# Substitutions in a minibinder against a Chloroflexota Mrr domain protein

The target is a restriction endonuclease type IV Mrr domain-containing protein from Chloroflexota.

Target sequence: MPSTRELCQLARQAGYEVIGEQQIRTNRWLLTLRDAEHAELLVLVQARRLVVAADVQDLAELVQLRRASRGILLVYGGTFSPAAQRTLAELPGAPLQLCGALPPAAPPAPDERIKVVAPHPIG

Starting binder: MPSYSDREVRRIARSFWRIIKASGFERVLKIMERIADKHGFSPEAKEAAKNVRKAVKEGREDAVLAILLAVRDDDEVMDQLEALKEELEEELSQ

Structure prediction before any mutation:
């Protein structure tokens, strides 16, 4: 089980500025981050074996309520259910992403032509 | 100490009531047992799931909510029950 401090460190290591953090439950956090383009995004962290459709809906509501530029639903130590993936697909205009790891805040510099392609969660 | 909100607990309870009541109780039992085994439910989560199905079979909607409220502060149990609800909905709604 990660700590809030560890999650913030992971976000900084990925290149984000951490603007805020809130632990909602023992296994659920909301991070407010700023990316390399200075856009604010929400990261809802779920440390559970199965991330469900309701988690996607919760993030969608938070992004809308907080007027964030986008949202990331981050699973820690688990997977996304088929229903969660379908729920995201049914929100095609929503700026949401399902991830197993935080994507870099900015892509690597011009040497990206040698970029290692990693599996990317849908969204 | 943070826990599932009243809104979350009521949503889960209503979903269990609706889908189990609309389906065959023996079919639901077999599916719930398989899902519980697949995810390695704790004894507490297995007991809660059994009691939820029994409450629906007996037509006691208020008992479904009471069962979930009794375990609401156990995040592992609540996470397992929410996963159960979603996978049950997926299998029975198709």
């Amino acid at each position: 089980m990660p700590s809030t401090r560890e999650l913030c460190q992971l976000a900084r290591q990925a290149g984000y500025e951490v603007i805020g953090e809130q632990q909602i439950r023992t296994n659920r956090w909301l991070l407010t981050l700023r990316d390399a383009e200075h856009a604010e995004l929400l990261v809802l962290v779920q440390a559970r074996r199965l991330v469900v459709a309701a988690d996607v809906q919760d993030l969608a509501e938070l992004v809308q309520l907080r007027r964030a530029s986008r949202g990331i639903l981050l699973v820690y130590g688990g997977t996304f259910s088929p229903a969660a993936q379908r729920t995201l697909a049914e929100l095609p205009g929503a700026p949401l992403q399902l991830c197993g790891a935080l994507p870099p805040a900015a892509p690597p510099a011009p040497d990206e032509r040698i970029k290692v392609v990693a599996p990317h969660p849908i969204g | 100490m943070p826990s599932y909100s009243d809104r979350e607990v009521r949503r889960i309870a209503r979903s269990f009531w609706r889908i189990i009541k609309a389906s065959g109780f023996e079919r639901v039992l077999k599916i719930m047992e398989r899902i519980a085994d697949k995810h390695g439910f704790s004894p507490e989560a297995k007991e809660a799931a059994k009691n939820v199905r029994k409450a629906v079979k007996e037509g006691r909607e208020d008992a479904v909510l009471a069962i979930l409220l009794a375990v609401r502060d156990d995040d592992e149990v609540m996470d397992q029950l929410e996963a159960l609800k979603e996978e049950l909905e997926e299998e029975l709604s198709q």

All structures and binding effects here come from computer predictions, not measurements.

## Mutant 1: H39->A

With H39->A in the binder's second helix, computed binding goes down sharply from the starting design, which remains the baseline. H39 makes a backbone hydrogen bond to target R49, whereas the mutant cannot be placed reliably on the target. Alanine keeps the backbone, so the histidine ring may help position this part of the binder.

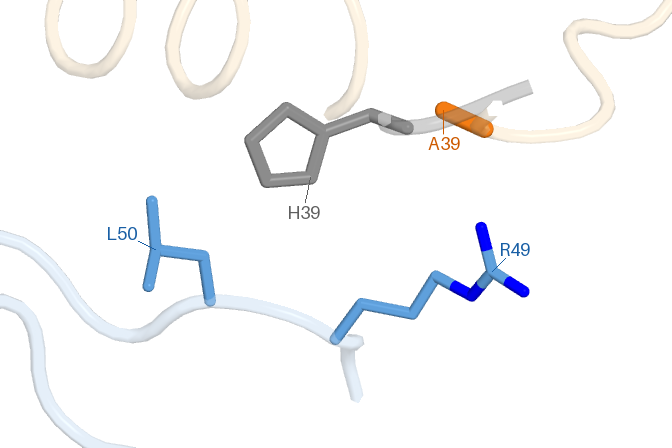
H39->A near target R49 and L50, with the old side chain gray, the new one orange and target residues blue. Throughout, dashed lines are the polar contacts of just the one model drawn; a bond that most other predictions lack is treated as absent in the text.

## Mutant 2: Y4->R

Y4->R, in the binder's N-terminal loop, outperforms the baseline in silico. Tyrosine rests against target R25 and hydrogen-bonds to target R48. Arginine keeps the packing but puts positive charge near both, which hardly explains a gain.

Elsewhere, binder H39 gains contact with target L50, and binder E8 is no longer near the like-charged target D58. These shifts may help, although salt bridges from binder R7 and E8 to target E61 and R28, respectively, disappear. R4 is carried forward.

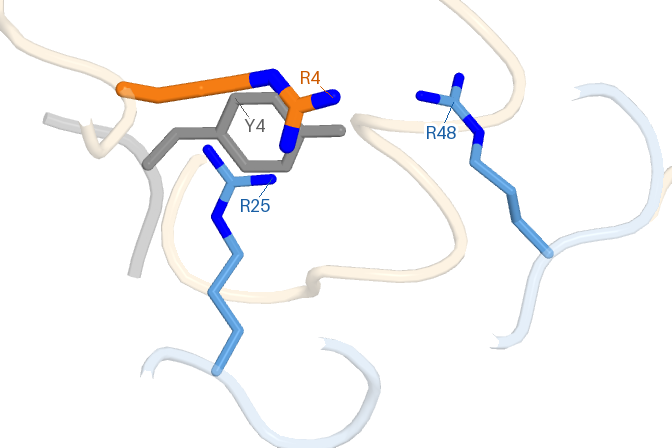
Y4->R beside target R25 and R48.

## Mutant 3: E86->D

The E86->D mutant, altered in helix 5, is expected to be a much weaker binder. E86 lies against target V52 and A83 and hydrogen-bonds to target S81 and the A53 backbone. With aspartate, no convincing complex emerges. The charge is unchanged, so side-chain length probably matters.

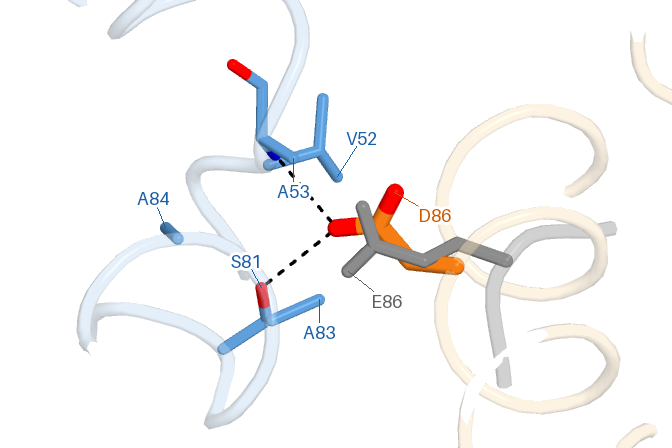
E86->D with target V52, A53, S81, A83 and A84.

## Mutant 4: P2->K and E86->V

Combining P2->K with E86->V sends computed binding far down and leaves the binding mode uncertain. Binder P2, in the N-terminal loop, only grazes target R25, while valine cannot reproduce the side-chain hydrogen bonds of E86. That makes E86->V the likelier cause, though neither substitution is isolated.

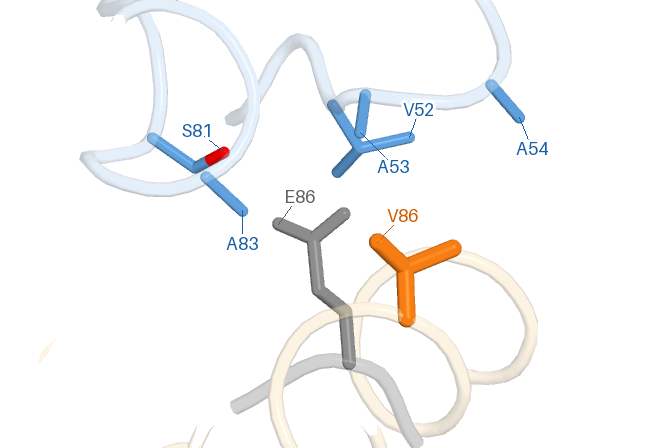
E86->V with target V52, A53, A54, S81 and A83.

## Mutant 5: E82->L and E90->W

Together, E82->L and E90->W in helix 5 underperform badly in silico. Binder E82 forms a salt bridge with target R48 and touches target V52, while binder E90 pairs with target R86. Neither replacement can supply a negative charge, which may be why the prediction finds no dependable arrangement.

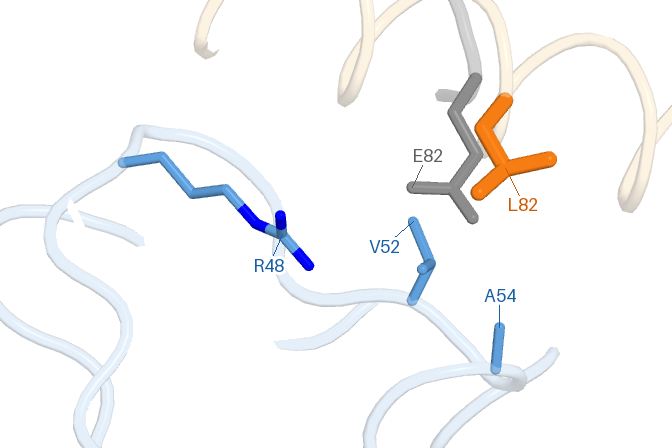
E82->L near target R48, V52 and A54.

## Mutant 6: E82->L

E82->L alone also lowers computed binding greatly, again without a trustworthy complex. Leucine could in principle pack against target V52 and relieve repulsion from target D55. The result suggests that the salt bridge to target R48 is worth more than that relief.

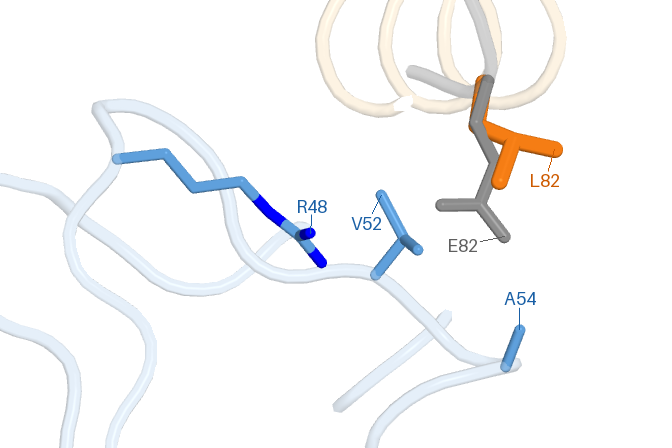
E82->L alongside target R48, V52 and A54.

## Mutant 7: S3->G and E47->K

With S3->G in the N-terminal loop and E47->K in helix 3, the design is expected to be a stronger binder. Neither position contacts the target consistently, before or after, so contacts do not explain the gain. Loop flexibility or overall charge could contribute, but the effects cannot be separated. Both substitutions join R4 in the baseline.

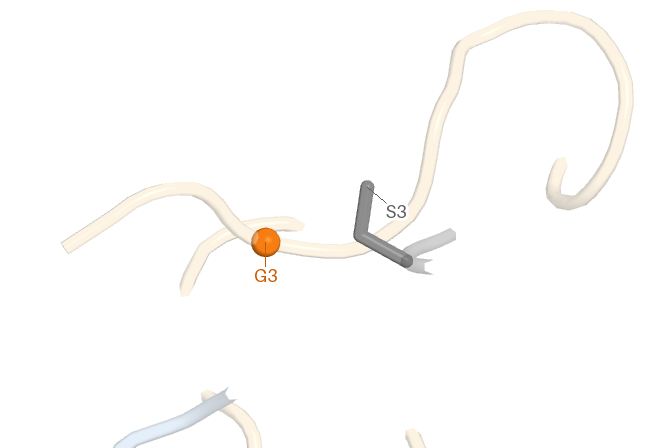
S3->G, with the old binder laid onto the new pose and no target residue close enough to draw.

## Mutant 8: E86->D

On the updated baseline, E86->D brings computed binding down steeply. This time the complex is interpretable: aspartate keeps the hydrogen bonds to target S81 and the A53 backbone and still touches target V52, but loses target A83. Glutamate's extra methylene probably lets it make those bonds while packing more fully.

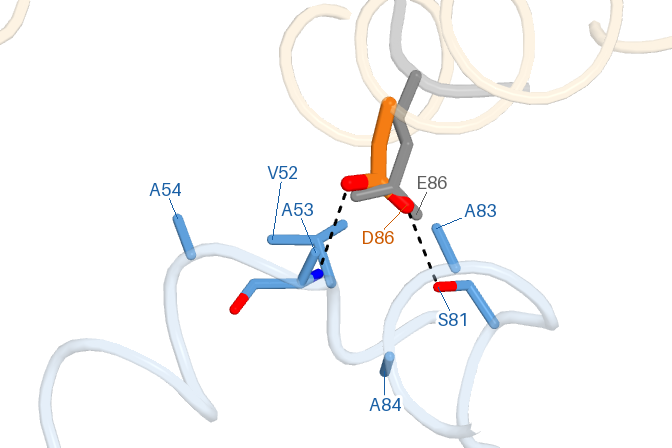
E86->D among target V52, A53, A54, S81, A83 and A84.

## Mutant 9: I19->A and E86->D

Pairing I19->A with E86->D underperforms the baseline by a wide margin in silico. Binder position 19, in helix 1, has no persistent target contact with either side chain. D86 again misses target A83, and since that substitution is so costly alone, little can be concluded about I19->A.

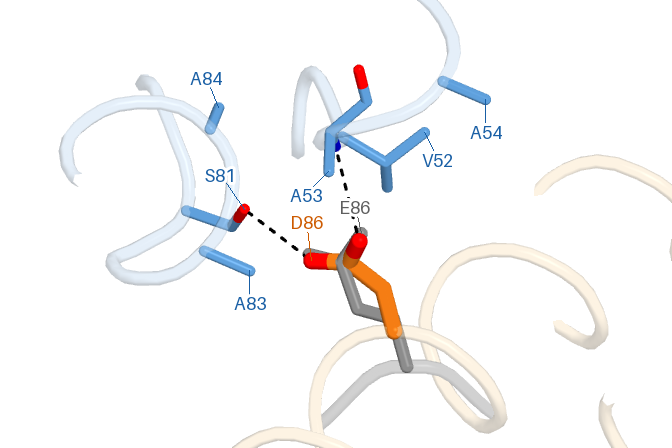
E86->D facing target V52, A53, S81 and A83.

## Mutant 10: E86->D and E90->W

A much weaker binder is expected from E86->D plus E90->W. D86 keeps its hydrogen bonds and packs against target V52 and A53, but not target A83. W90 lies against target A83 and R86 without the salt bridge that E90 makes to R86. The new packing apparently cannot compensate for shortening one acid and removing another.

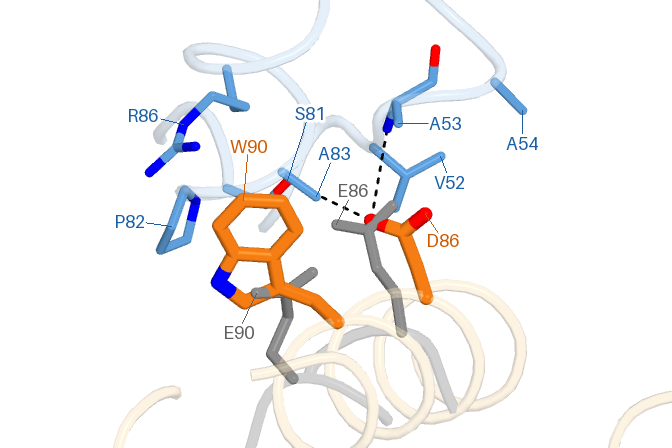
E86->D and E90->W with target V52, A53, S81, A83 and R86.

## Mutant 11: V28->T and H39->F

Computed binding falls a long way with V28->T and H39->F, both in helix 2. In the baseline, V28 makes no stable target contact and H39 leans on target L50. The mutant's placement is unreliable. Threonine might disturb the binder's own packing, or phenylalanine might fit poorly, and this pair cannot distinguish the two.

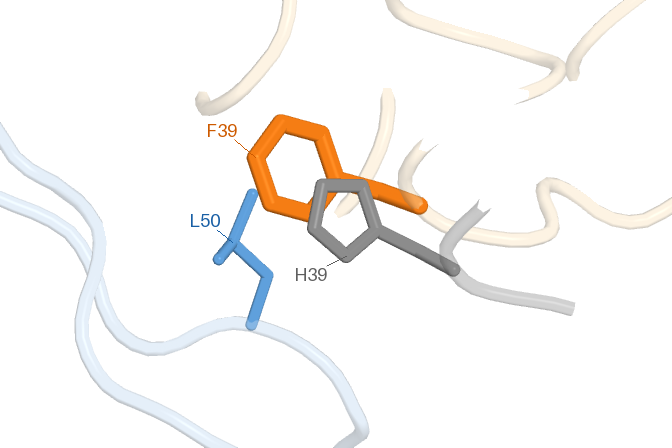
H39->F next to target L50.

## Mutant 12: R4->I and E86->Y

The mutant carrying R4->I and E86->Y strongly underperforms in silico. I4 only brushes target R25, where R4 packs against it. Y86 touches target V52 and A54 but loses the hydrogen bonds to target A53 and S81.

Other contacts shift too: binder E82 leaves target R48 and V52 for target R25, and binder D79 gains a salt bridge to target R28. The bulky tyrosine may be displacing helix 5, though the loop substitution could contribute.

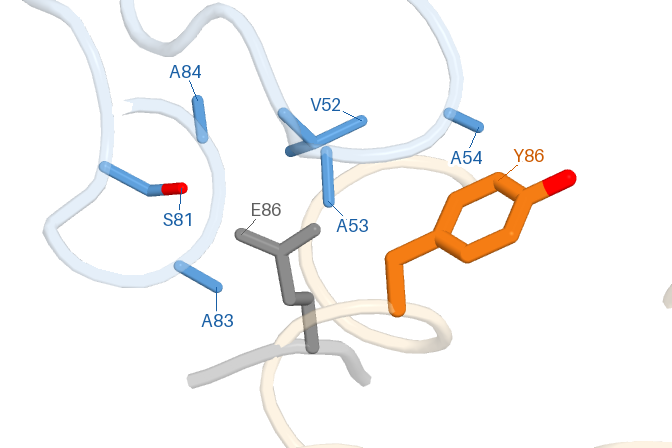
E86->Y with target V52, A53, A54, S81, A83 and A84.

## Mutant 13: D75->N and E90->W

D75->N with E90->W is expected to give a far weaker binder, and no well-defined complex is predicted. Binder D75, in helix 5, sits against target R25 and hydrogen-bonds to both the backbone and side chain of target T26. Neutral asparagine may suit that site less well, but E90->W also removes a charge, so the cause is ambiguous.

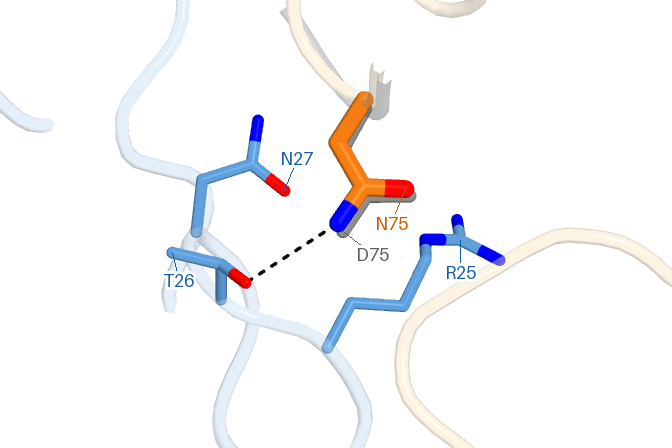
D75->N near target R25, T26 and N27.

## Mutant 14: H39->F and E90->W

When H39->F accompanies E90->W, computed binding drops heavily. F39 contacts target L50 and reaches target P82, while binder E87 loses its contact with L50. W90 rests on target R86, giving up the salt bridge and the contact with target A83. Aromatic packing seems a poor exchange for what the polar residues provide.

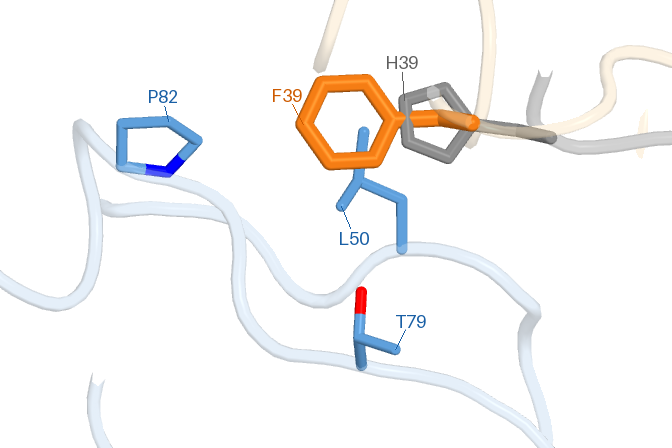
H39->F with target L50, T79 and P82.

## Mutant 15: D79->S and E90->D

In silico, D79->S plus E90->D falls far short of the baseline, with no reliable docking. Binder D79 forms salt bridges with target R25 and R48 and a hydrogen bond to target N27. Serine cannot maintain those ion pairs, and the shorter D90 may struggle to reach target R86. Either loss could matter.

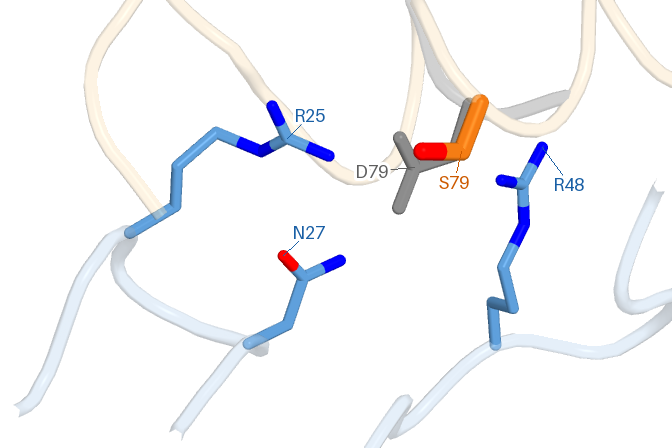
D79->S near target R25, N27 and R48, with the mutant laid onto the earlier design's pose.

## Mutant 16: E90->W

By itself, E90->W is enough to drive computed binding far down. Tryptophan replaces the salt bridge to target R86 with packing and loses target A83. Nearby, binder E86 trades its contacts with target S81 and A83 for packing against target A53 and a hydrogen bond to the A54 backbone. E90 therefore seems both to pair with the arginine and to keep its helical neighbour seated.

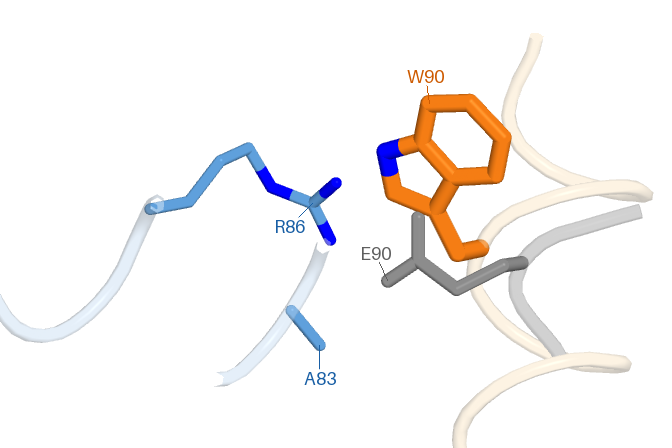
E90->W beside target A83 and R86.

## Mutant 17: H39->F

The single mutant H39->F is expected to be a much weaker binder. Histidine packs against target L50, whereas phenylalanine here has no lasting target contact. Since alanine also fares poorly, histidine's particular shape or polarity probably matters, although the contacts do not reveal how.

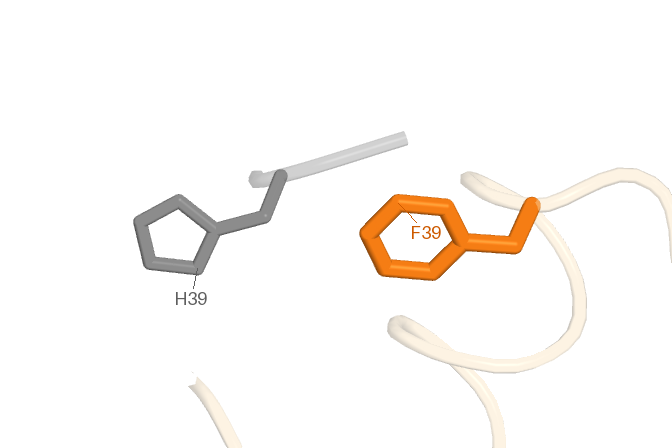
H39->F, with the old binder laid onto the new pose and no target residue near enough to draw.

## Mutant 18: E76->S

E76->S in helix 5 underperforms in silico, though less severely than the other losing mutants. E76 only skims target N27, and serine makes no consistent contact. So marginal a contact explains little, but lost negative charge or serine's lower helix propensity might be responsible.

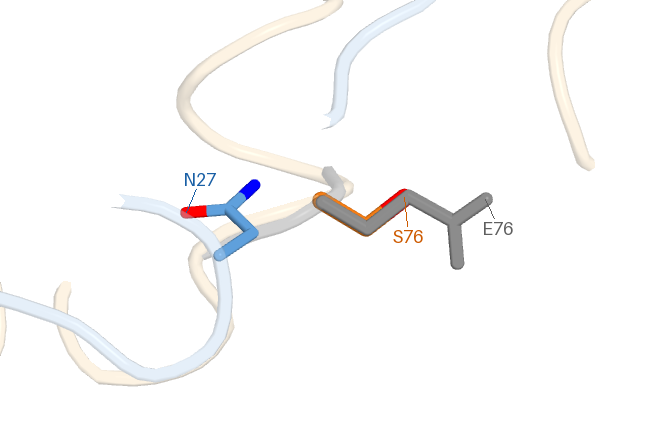
E76->S near target N27.

## The design with S3->G, Y4->R and E47->K

Mutant 7 is the best overall. It has a confidently predicted interface and is expected to be a much stronger binder than the starting design.

Final binder: MPGRSDREVRRIARSFWRIIKASGFERVLKIMERIADKHGFSPEAKKAAKNVRKAVKEGREDAVLAILLAVRDDDEVMDQLEALKEELEEELSQ

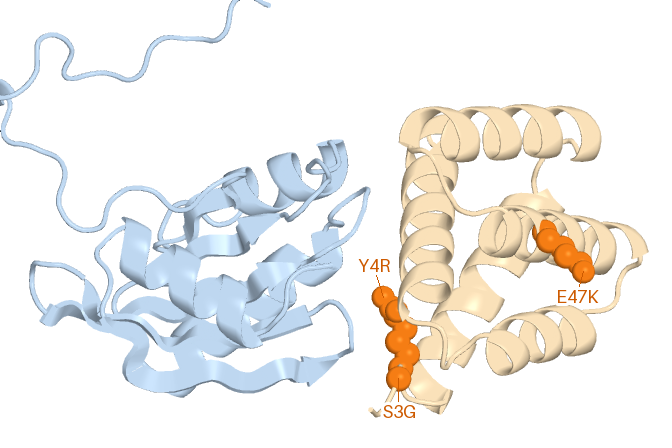
The final complex, with the target pale blue, the binder pale orange and side chains that differ from the start as orange spheres.

## What this target wants from a binder

The predictions favor a row of acidic side chains along binder helix 5, matched to the target's arginines and hydrogen-bond donors. Binder D75 engages target T26, D79 bridges target R25 and R48, E82 pairs with target R48, and E90 pairs with target R86. Binder E86 appears to need glutamate's full length to combine packing with hydrogen bonds to target A53 and S81. Single substitutions support keeping E82, E86 and E90, while the case for D75 and D79 rests on contacts and double mutants.

Beside this row, binder H39, A83 and E87 pack around target L50, with histidine preferred over alanine or phenylalanine at position 39. Binder M1 and R4 lie against target R25.

The predictions argue against shortening E86 or exchanging the interface acids for hydrophobic or aromatic residues, even where new packing appears. The computed gains come from the N-terminal loop, in one case together with a substitution in helix 3, while H39 and helix 5 stay intact.